# Substitutions in a minibinder against a bacterial mobilisation domain protein

The target is a bacterial mobilisation domain-containing protein from *Mangrovactinospora gilvigrisea*, possibly a single domain of the full protein. Its binding site is a long helical surface, rich in leucine and valine and interspersed with charged side chains.

Target sequence: MPTTEPRKTVRSVRFTADEYADIRRAAAERHLTPASFIASAALSAARPDVPAHRLDVRDRLDELHAVRVQLSRVGTNLNQIAKILNAGAQPAQADLDNVLAAVRHAVARTDEAAEDLHHDR

The binder has 65 residues arranged in two helices.

Starting binder sequence: PSREDKDRAADLLSRLARQFDEIADRLEEAIESGDRAEQAALFSELSRLAFRFTRETFAQVARLL

Co-folded model of the target and the binder:
Amino acid sequence: MPTTEPRKTVRSVRFTADEYADIRRAAAERHLTPASFIASAALSAARPDVPAHRLDVRDRLDELHAVRVQLSRVGTNLNQIAKILNAGAQPAQADLDNVLAAVRHAVARTDEAAEDLHHDR
Amino acid sequence: PSREDKDRAADLLSRLARQFDEIADRLEEAIESGDRAEQAALFSELSRLAFRFTRETFAQVARLL
Repeated sequence: MPTTEPRKTVRSVRFTADEYADIRRAAAERHLTPASFIASAALSAARPDVPAHRLDVRDRLDELHAVRVQLSRVGTNLNQIAKILNAGAQPAQADLDNVLAAVRHAVARTDEAAEDLHHDR
Repeated sequence: PSREDKDRAADLLSRLARQFDEIADRLEEAIESGDRAEQAALFSELSRLAFRFTRETFAQVARLL
């Protein structure tokens, strides 16, 4: 399971110019900063309980799983709002605004994932 | 995963995202017009679409990747 704690520990690592150029290119392809790419790759290697996969594939599946969790919660909220309306009551405006914003946010994350897959070189 | 697998996964995600946006657009219009029956129908449709992603689309994409 990925950690939710902020990353507080800093360590220095040296790369040749060519090694770092490769790292920058790989990070850019995955829409990550070089630091994020390095940390993710190292953590993936350190956690061998998952099948060996390319780091970029695992990062994409992790993001899509997060969207899946978000949409599961949003789906429940959408259904509750529909039930309130069908019972002839009015949901709070903040609840309508919040659930629609959550839908738009999940859609944006889904579109970004699709664009990443199309541009994966 | 092959280029074909990645493109198919991306197409599944893009299609679903378009469906969400289309229903959300209609829902915003129904809210502005005060059409409560249409609002309830569209909120239900969005809920079903969200559960389709969680149950079907995610699994399809994960198998391709």

Helix 1 runs along the target from Arg121 back to Leu100, placing several acidic side chains around target Arg104. Helix 2 returns along the stretch from target Gln90 to Leu64, making mostly nonpolar contacts.

Nothing here has been assayed; all structures and effects on binding are a model's predictions. Each design makes substitutions in the template, meaning the best binder so far, and is compared with it.

## Design 1

For leucine 65 to glutamate, the prediction is that binding goes down. The binder's terminal leucine rests against target Leu61 and Leu117, whereas glutamate keeps only Leu61. Several helix 1 contacts also shift. A charged side chain is probably a poor partner for this pair of leucines, and the starting binder remains the template.

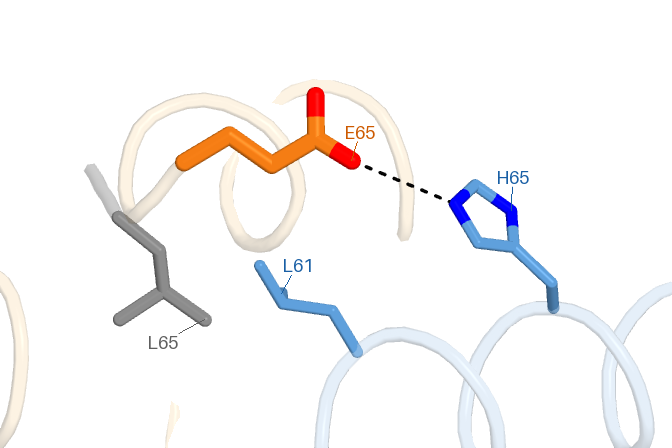
Leucine 65 (gray) to glutamate (orange) near target Leu61 and His65 (blue), with the old binder superimposed on the new pose. Only one of the repeated predictions is pictured each time, with dashes for its possible hydrogen bonds; the text goes by what most predictions agree on, which may be fewer bonds.

## Design 2

There is reason to expect that alanine 9 to leucine, serine 47 to tyrosine and alanine 62 to tyrosine together make binding much weaker. The variant cannot be placed reliably on the target. In the template, Ser47 hydrogen-bonds to the backbone of target Gly75, so close an approach that a ring may not fit. All three side chains grow, however, and any could be responsible. None is kept.

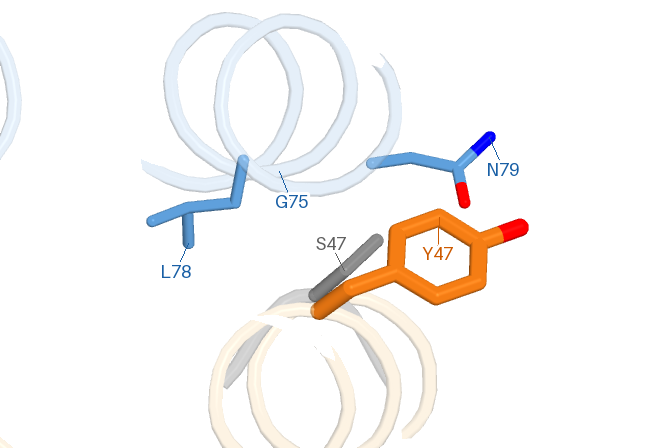
Serine 47 to tyrosine, with target Gly75, Leu78 and Asn79.

## Design 3

With arginine 3 to glutamine, glutamine 39 to methionine and serine 44 to glycine, the binder is predicted to hold the target more tightly. Binder Arg3 lies near target Arg121. Glutamine removes this pairing of positive charges and still hydrogen-bonds to the backbone of target Leu117, though other backbone bonds go.

Binder Met39 settles against target Leu85, which glutamine only grazes, while position 44 remains marginal. Binder Asp7 also gains a hydrogen bond to target His118. Less repulsion and better nonpolar contact may both contribute, and all three substitutions enter the template.

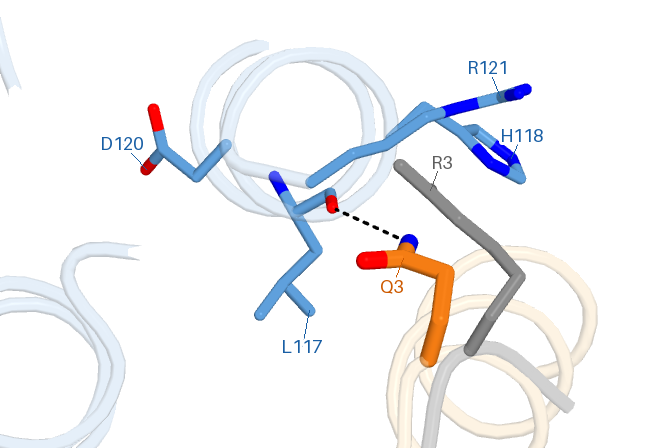
Arginine 3 to glutamine, with target Leu117, His118, Asp120 and Arg121.

## Design 4

The combination of aspartate 25 to asparagine, glutamate 28 to aspartate and phenylalanine 43 to tyrosine is computed to be highly unfavorable for binding. No dependable bound arrangement emerges, and the template stands.

Each change is chemically modest, yet each alters an existing contact. Binder Asp25 and Glu28 form salt bridges with target Arg104; one loses its charge and the other some reach. Binder Phe43 sits among target Leu78, Ile81, Ala82, Leu85 and Leu96, where an added hydroxyl might find no hydrogen-bond partner.

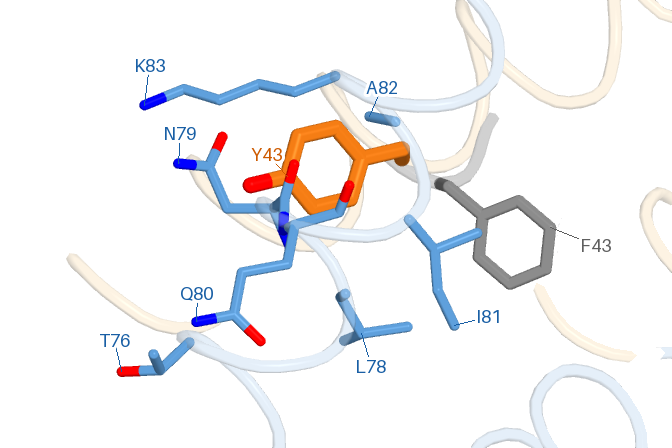
Phenylalanine 43 to tyrosine, overlaid on the template's pose near target Leu78, Ile81 and Ala82.

## Design 5

Threonine 54 to valine makes predicted binding stronger. Both residues lie against target Arg68, Leu71 and Ser72 and form a backbone hydrogen bond to that arginine. Elsewhere, binder Leu65 picks up target Val57.

Valine has nearly the shape of threonine, with a methyl group in place of the hydroxyl. The gain therefore plausibly comes from making the same contacts without the cost of stripping water from a polar group. Val54 joins the template.

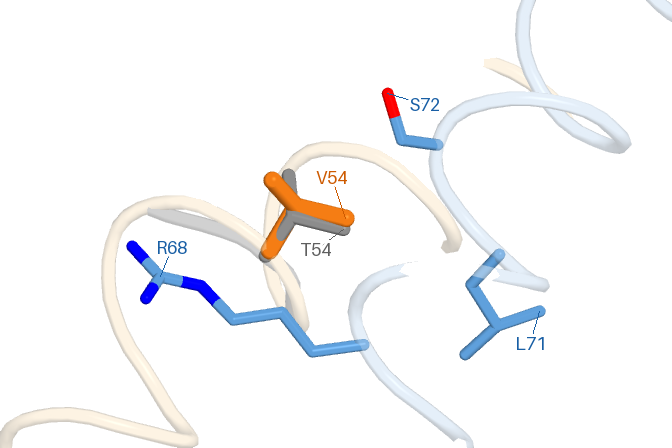
Threonine 54 to valine, with target Arg68, Leu71 and Ser72.

## Design 6

For aspartate 11 to leucine, methionine 39 to leucine and phenylalanine 53 to tryptophan, the prediction is that binding falls sharply. No trustworthy complex is obtained, so only the old contacts offer clues. Leucine cannot reproduce the side-chain hydrogen bond from binder Asp11 to target His118, and tryptophan may crowd target Val67, Arg68 and Leu71. The template is unchanged.

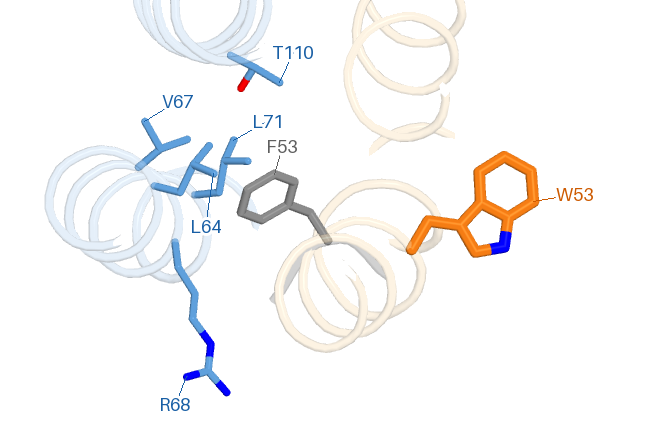
Phenylalanine 53 to tryptophan, overlaid on the template's pose near target Val67, Arg68 and Leu71.

## Design 7

Aspartate 21 to leucine, alanine 59 to proline and valine 61 to leucine can together be expected to weaken binding greatly. Binder position 21 gives up its salt bridge with target Arg104 for contact with Val107, and also stops repelling target Asp111. Binder Pro59 and Leu61 only brush the target, but proline lacks a backbone amide hydrogen and may disturb helix 2. The set is discarded.

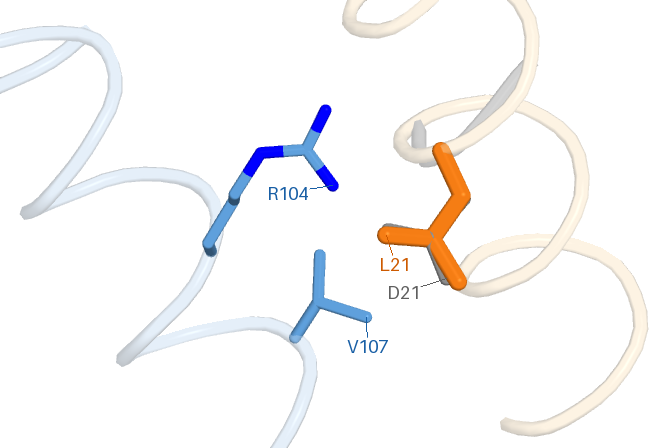
Aspartate 21 to leucine, with target Arg104 and Val107.

## Design 8

With valine 61 to leucine alone, the binder is modelled as holding the target far more loosely. Either side chain makes only glancing contact near target Leu64. Elsewhere, binder Asp7 no longer leans on target His118, and binder Leu65 leaves target Val57. These small shifts do not explain so large an effect.

Val61 stays in the template. Because this substitution is costly by itself, design 7 says little about its two companions.

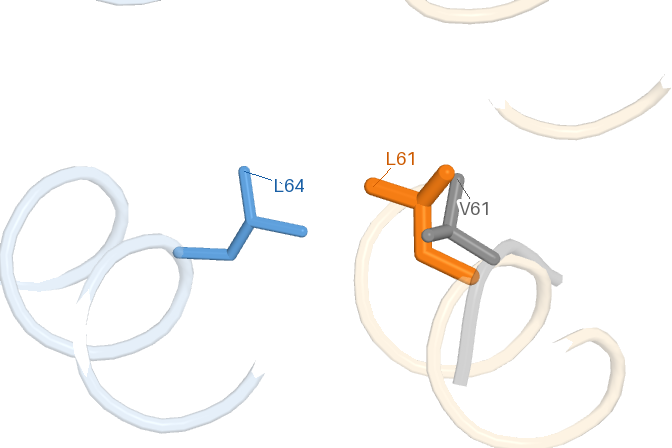
Valine 61 to leucine, beside target Leu64.

## Design 9

Together, aspartate 21 to glutamate, alanine 40 to glycine and phenylalanine 58 to proline are predicted to be unfavorable for binding. Binder Glu21 loses the salt bridge to target Arg104 yet remains near the like charge of target Asp111, so conserving a charge need not conserve an interaction. Binder Phe58 spans target Leu64, His65 and Arg68, whereas proline reaches only the arginine. Binder Gly40 only skims target Leu85. None of these changes is adopted here.

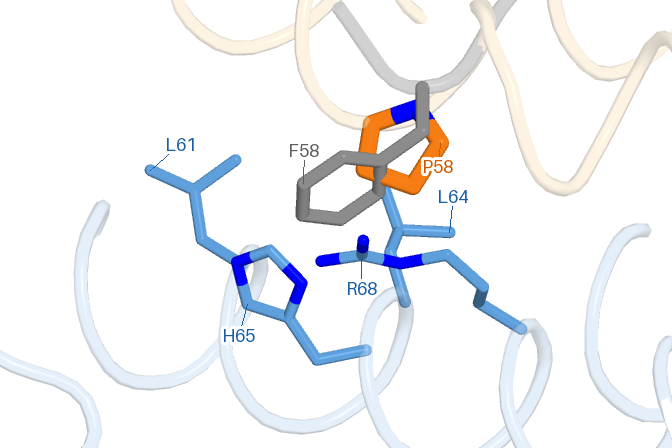
Phenylalanine 58 to proline, with target Leu61, Leu64, His65 and Arg68.

## Design 10

Alanine 10 to glutamate, alanine 40 to isoleucine and phenylalanine 53 to glutamate make computed binding much weaker. Binder Glu53 has no lasting contact where the ring covers target Val67, Arg68 and Leu71, and binder position 10 loses target Leu117. Binder Ile40 meets target Leu85 as alanine does. Placing charges against nonpolar surface is the likely cost, and the template is retained.

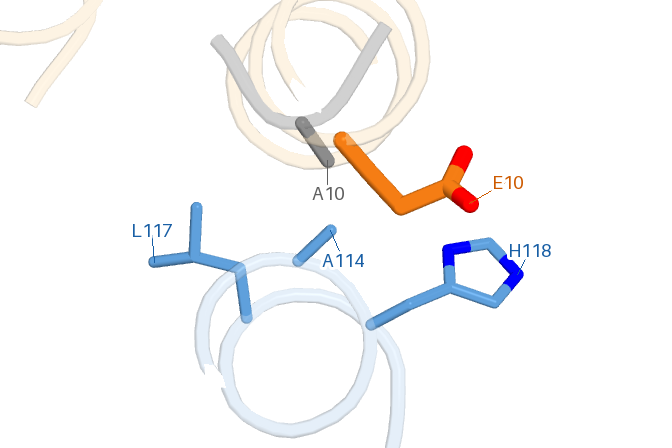
Alanine 10 to glutamate, with target Ala114, Leu117 and His118.

## Design 11

For glutamate 28 to lysine, phenylalanine 53 to leucine and valine 54 to glutamate, the model's call is that binding drops. Reversing the charge at binder position 28 removes a salt bridge to target Arg104. Binder Leu53 keeps target Leu71 but loses Val67 and Arg68. Binder Glu54 does form a new salt bridge with target Arg68, apparently without offsetting the losses. The template stands.

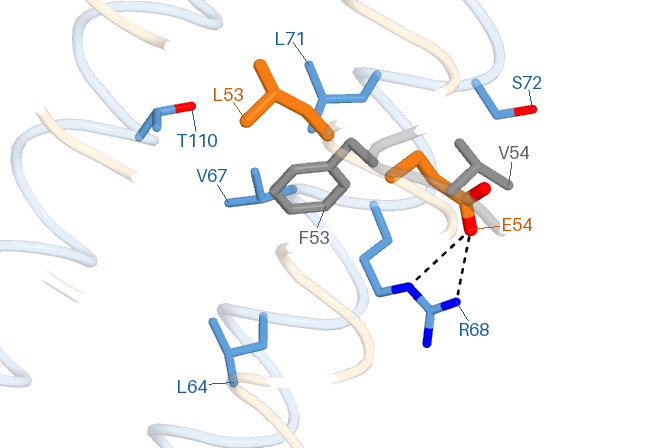
Valine 54 to glutamate and phenylalanine 53 to leucine, with target Val67, Arg68, Leu71 and Ser72.

## Design 12

There is reason to expect that phenylalanine 20 to leucine, leucine 27 to alanine and alanine 40 to glycine together make binding stronger. Binder position 20 exchanges target Leu71 for Val103 while keeping Val107. Binder Ala27 and Gly40 make only faint contact with the target.

Nearby, binder Ala17 now meets target Thr110. Binder Asp21 adds a backbone hydrogen bond to target Arg104, touches Val107 and is no longer close to Asp111. Smaller side chains may let helix 1 seat more snugly, although no single substitution can be credited. All three pass into the template.

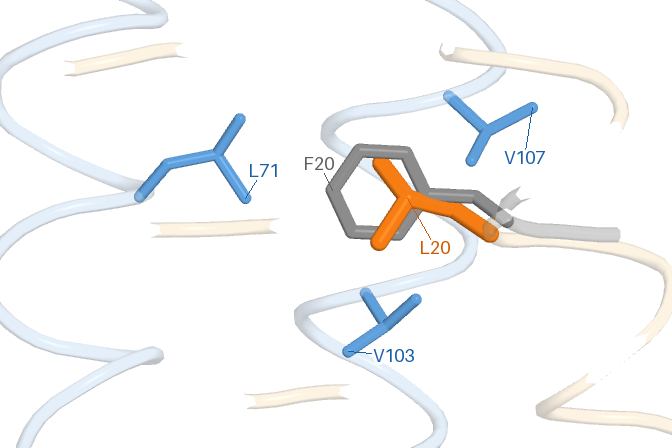
Phenylalanine 20 to leucine, with target Leu71, Val103 and Val107.

## Design 13

With alanine 17 to histidine, alanine 24 to glutamine and serine 47 to phenylalanine, the predicted hold on the target is far looser. The binder's placement becomes uncertain. In the template, Ala17 faces target Thr110, Ala24 lies near target Val103, and Ser47 bonds to the backbone of target Gly75. Enlarging these inward-facing residues probably wedges the helices apart, and the small ones are kept.

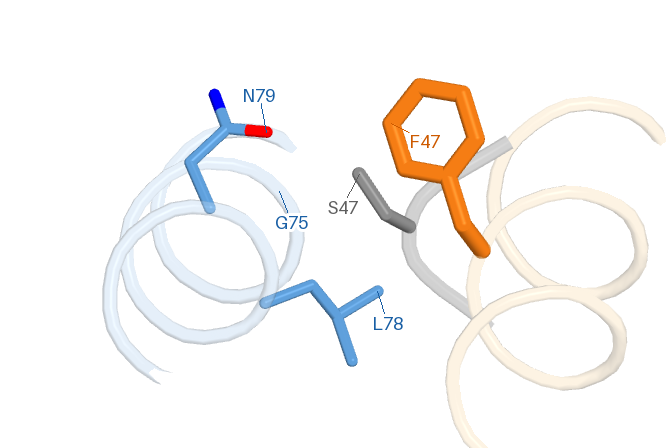
Serine 47 to phenylalanine, with target Gly75, Leu78 and Asn79.

## Design 14

Leucine 20 to valine, aspartate 25 to tryptophan and isoleucine 31 to histidine are jointly modelled as unfavorable for binding. The shorter binder Val20 misses target Val103, and binder Trp25 forfeits the salt bridge to target Arg104 without finding another partner. Binder position 31 trades nonpolar contact with target Leu96 for a hydrogen bond to Gln93. Any of these could contribute, and the template is unchanged.

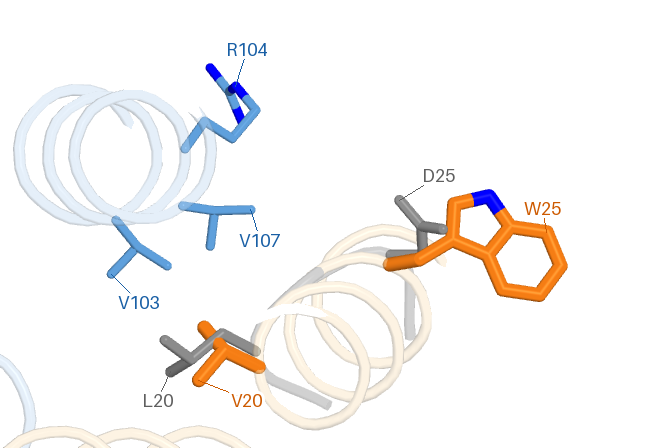
Leucine 20 to valine and aspartate 25 to tryptophan, with target Val103, Arg104 and Val107.

## Design 15

Leucine 20 to alanine makes predicted binding weaker. A methyl group scarcely reaches target Val103 and Val107, both of which leucine contacts. The effect also spreads, as binder Leu13 loses target Leu64 and binder Phe53 loses target Val67 and Arg68. This isolated substitution suggests that position 20 needs enough nonpolar volume to fill the space over the valines. The template keeps Leu20.

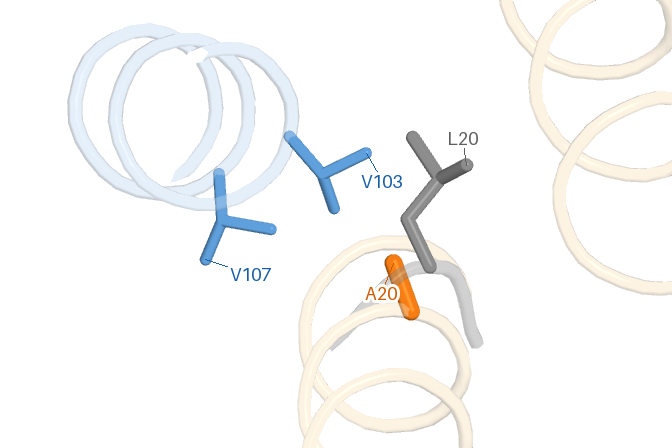
Leucine 20 to alanine, with target Val103 and Val107.

## Design 16

For aspartate 21 to leucine, alanine 27 to isoleucine and serine 47 to glutamate, the prediction is a steep fall in binding. Binder Leu21 loses both the salt bridge and the backbone hydrogen bond to target Arg104. Binder Glu47 stays against target Leu78 and Asn79 but no longer bonds to Gly75. Binder Ile27 restores contact with target Leu100, which seems a poor return for the lost polar interactions. The set is not kept.

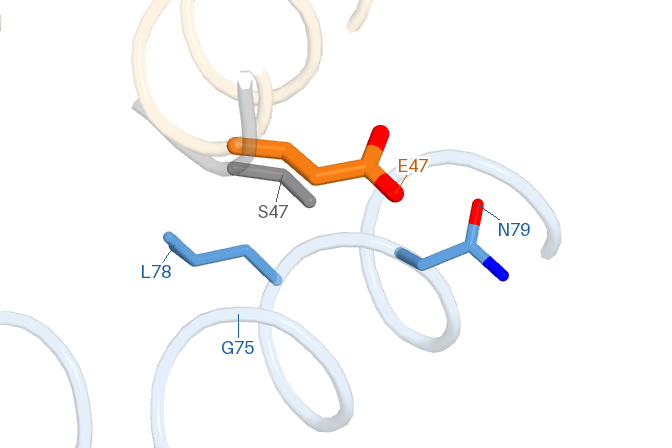
Serine 47 to glutamate, with target Gly75, Leu78 and Asn79.

## Design 17

Glutamine 3 to lysine, alanine 10 to serine and leucine 20 to isoleucine are together expected to leave binding about the same. Binder Ser10 gains a hydrogen bond to the backbone of target Ala114 but loses Leu117 and His118. Binder Lys3 lacks the bond to target Leu117, and binder Ile20 touches target Val107 alone. The contacts do not readily explain why these losses cost so little. With no clear gain, the template stays.

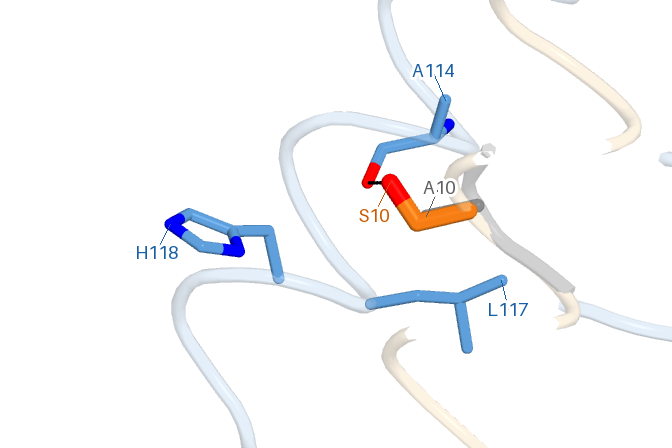
Alanine 10 to serine, with target Ala114, Leu117 and His118.

## Design 18

With arginine 36 to glycine, the binder is predicted to hold the target about as tightly as the template does. Arginine lies against target Leu85 and the loop residue Gly88, while glycine only grazes the leucine. These contacts at the end of the interface appear to contribute little. The template keeps Arg36.

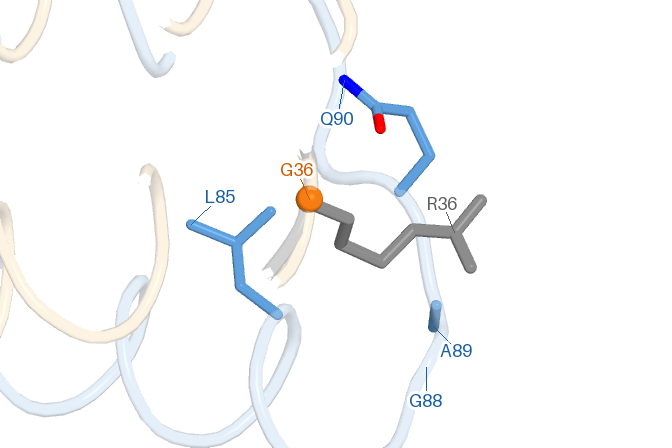
Arginine 36 to glycine, with target Leu85, Gly88, Ala89 and Gln90.

## Design 19

The combination of lysine 6 to phenylalanine, aspartate 7 to leucine and valine 54 to tryptophan is computed to be strongly unfavorable for binding. Binder Phe6 still touches target Asp120, but without lysine's salt bridge or hydrogen bond. Binder Leu7 likewise touches target His118 without bonding to it, and binder Trp54 loses target Leu71. Nonpolar bulk seems a poor replacement for matched polar partners, though the tryptophan may share the blame. None is carried forward.

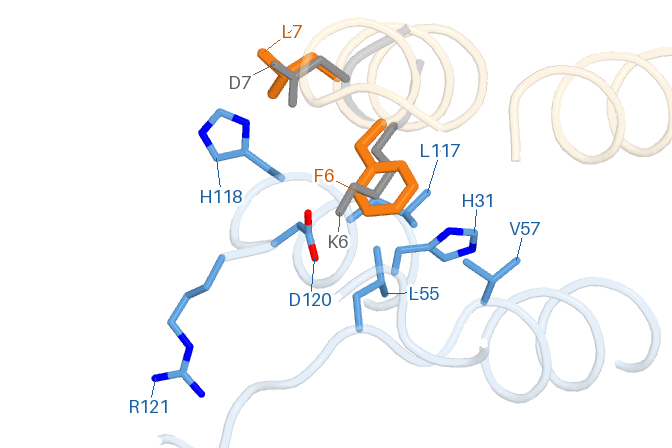
Lysine 6 to phenylalanine and aspartate 7 to leucine, with target Val57, Leu117, His118 and Asp120.

## The resulting binder

Design 12 is the best overall, with a confidently modelled interface and far better predicted binding than the starting binder. It carries Gln3, Met39 and Gly44 from design 3, Val54 from design 5, and its own Leu20, Ala27 and Gly40.

Final binder sequence: PSQEDKDRAADLLSRLARQLDEIADRAEEAIESGDRAEMGALFGELSRLAFRFVRETFAQVARLL

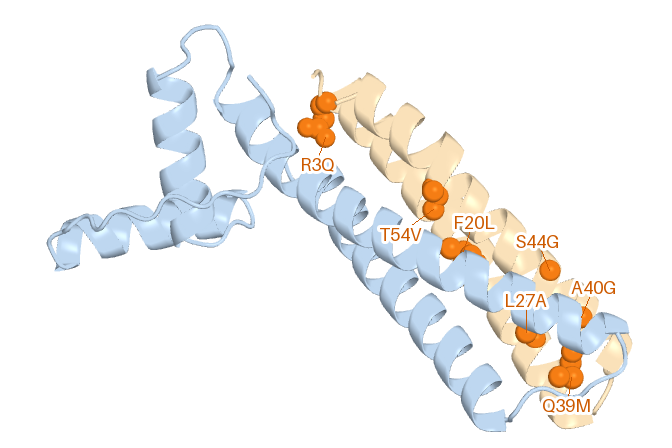
The final complex, with the target pale blue, the binder pale orange and side chains that differ from the start as orange spheres.

## What the target asks of a binder

The predictions favor a long nonpolar face with closely fitted side chains. Single substitutions support leucine over alanine at binder position 20, valine over threonine at 54, valine over leucine at 61, and leucine over glutamate at 65. Binder Phe43, Phe53 and Phe58 cover the target from Leu85 to Leu64, although the evidence for them comes from combined substitutions.

Combined substitutions also favor keeping the polar anchors: binder Asp21, Asp25 and Glu28 around target Arg104, binder Lys6 against target Asp120, and binder Asp7 against target His118. Small residues appear to suit binder positions 10, 17, 24 and 27, with serine at 47 to bond to the backbone of target Gly75. Binder position 36 tolerates losing its side chain.

The predictions argue against adding bulk where the helices approach closely, placing charges on nonpolar patches, and trading the salt bridges to target Arg104 or Asp120 for hydrophobic contact.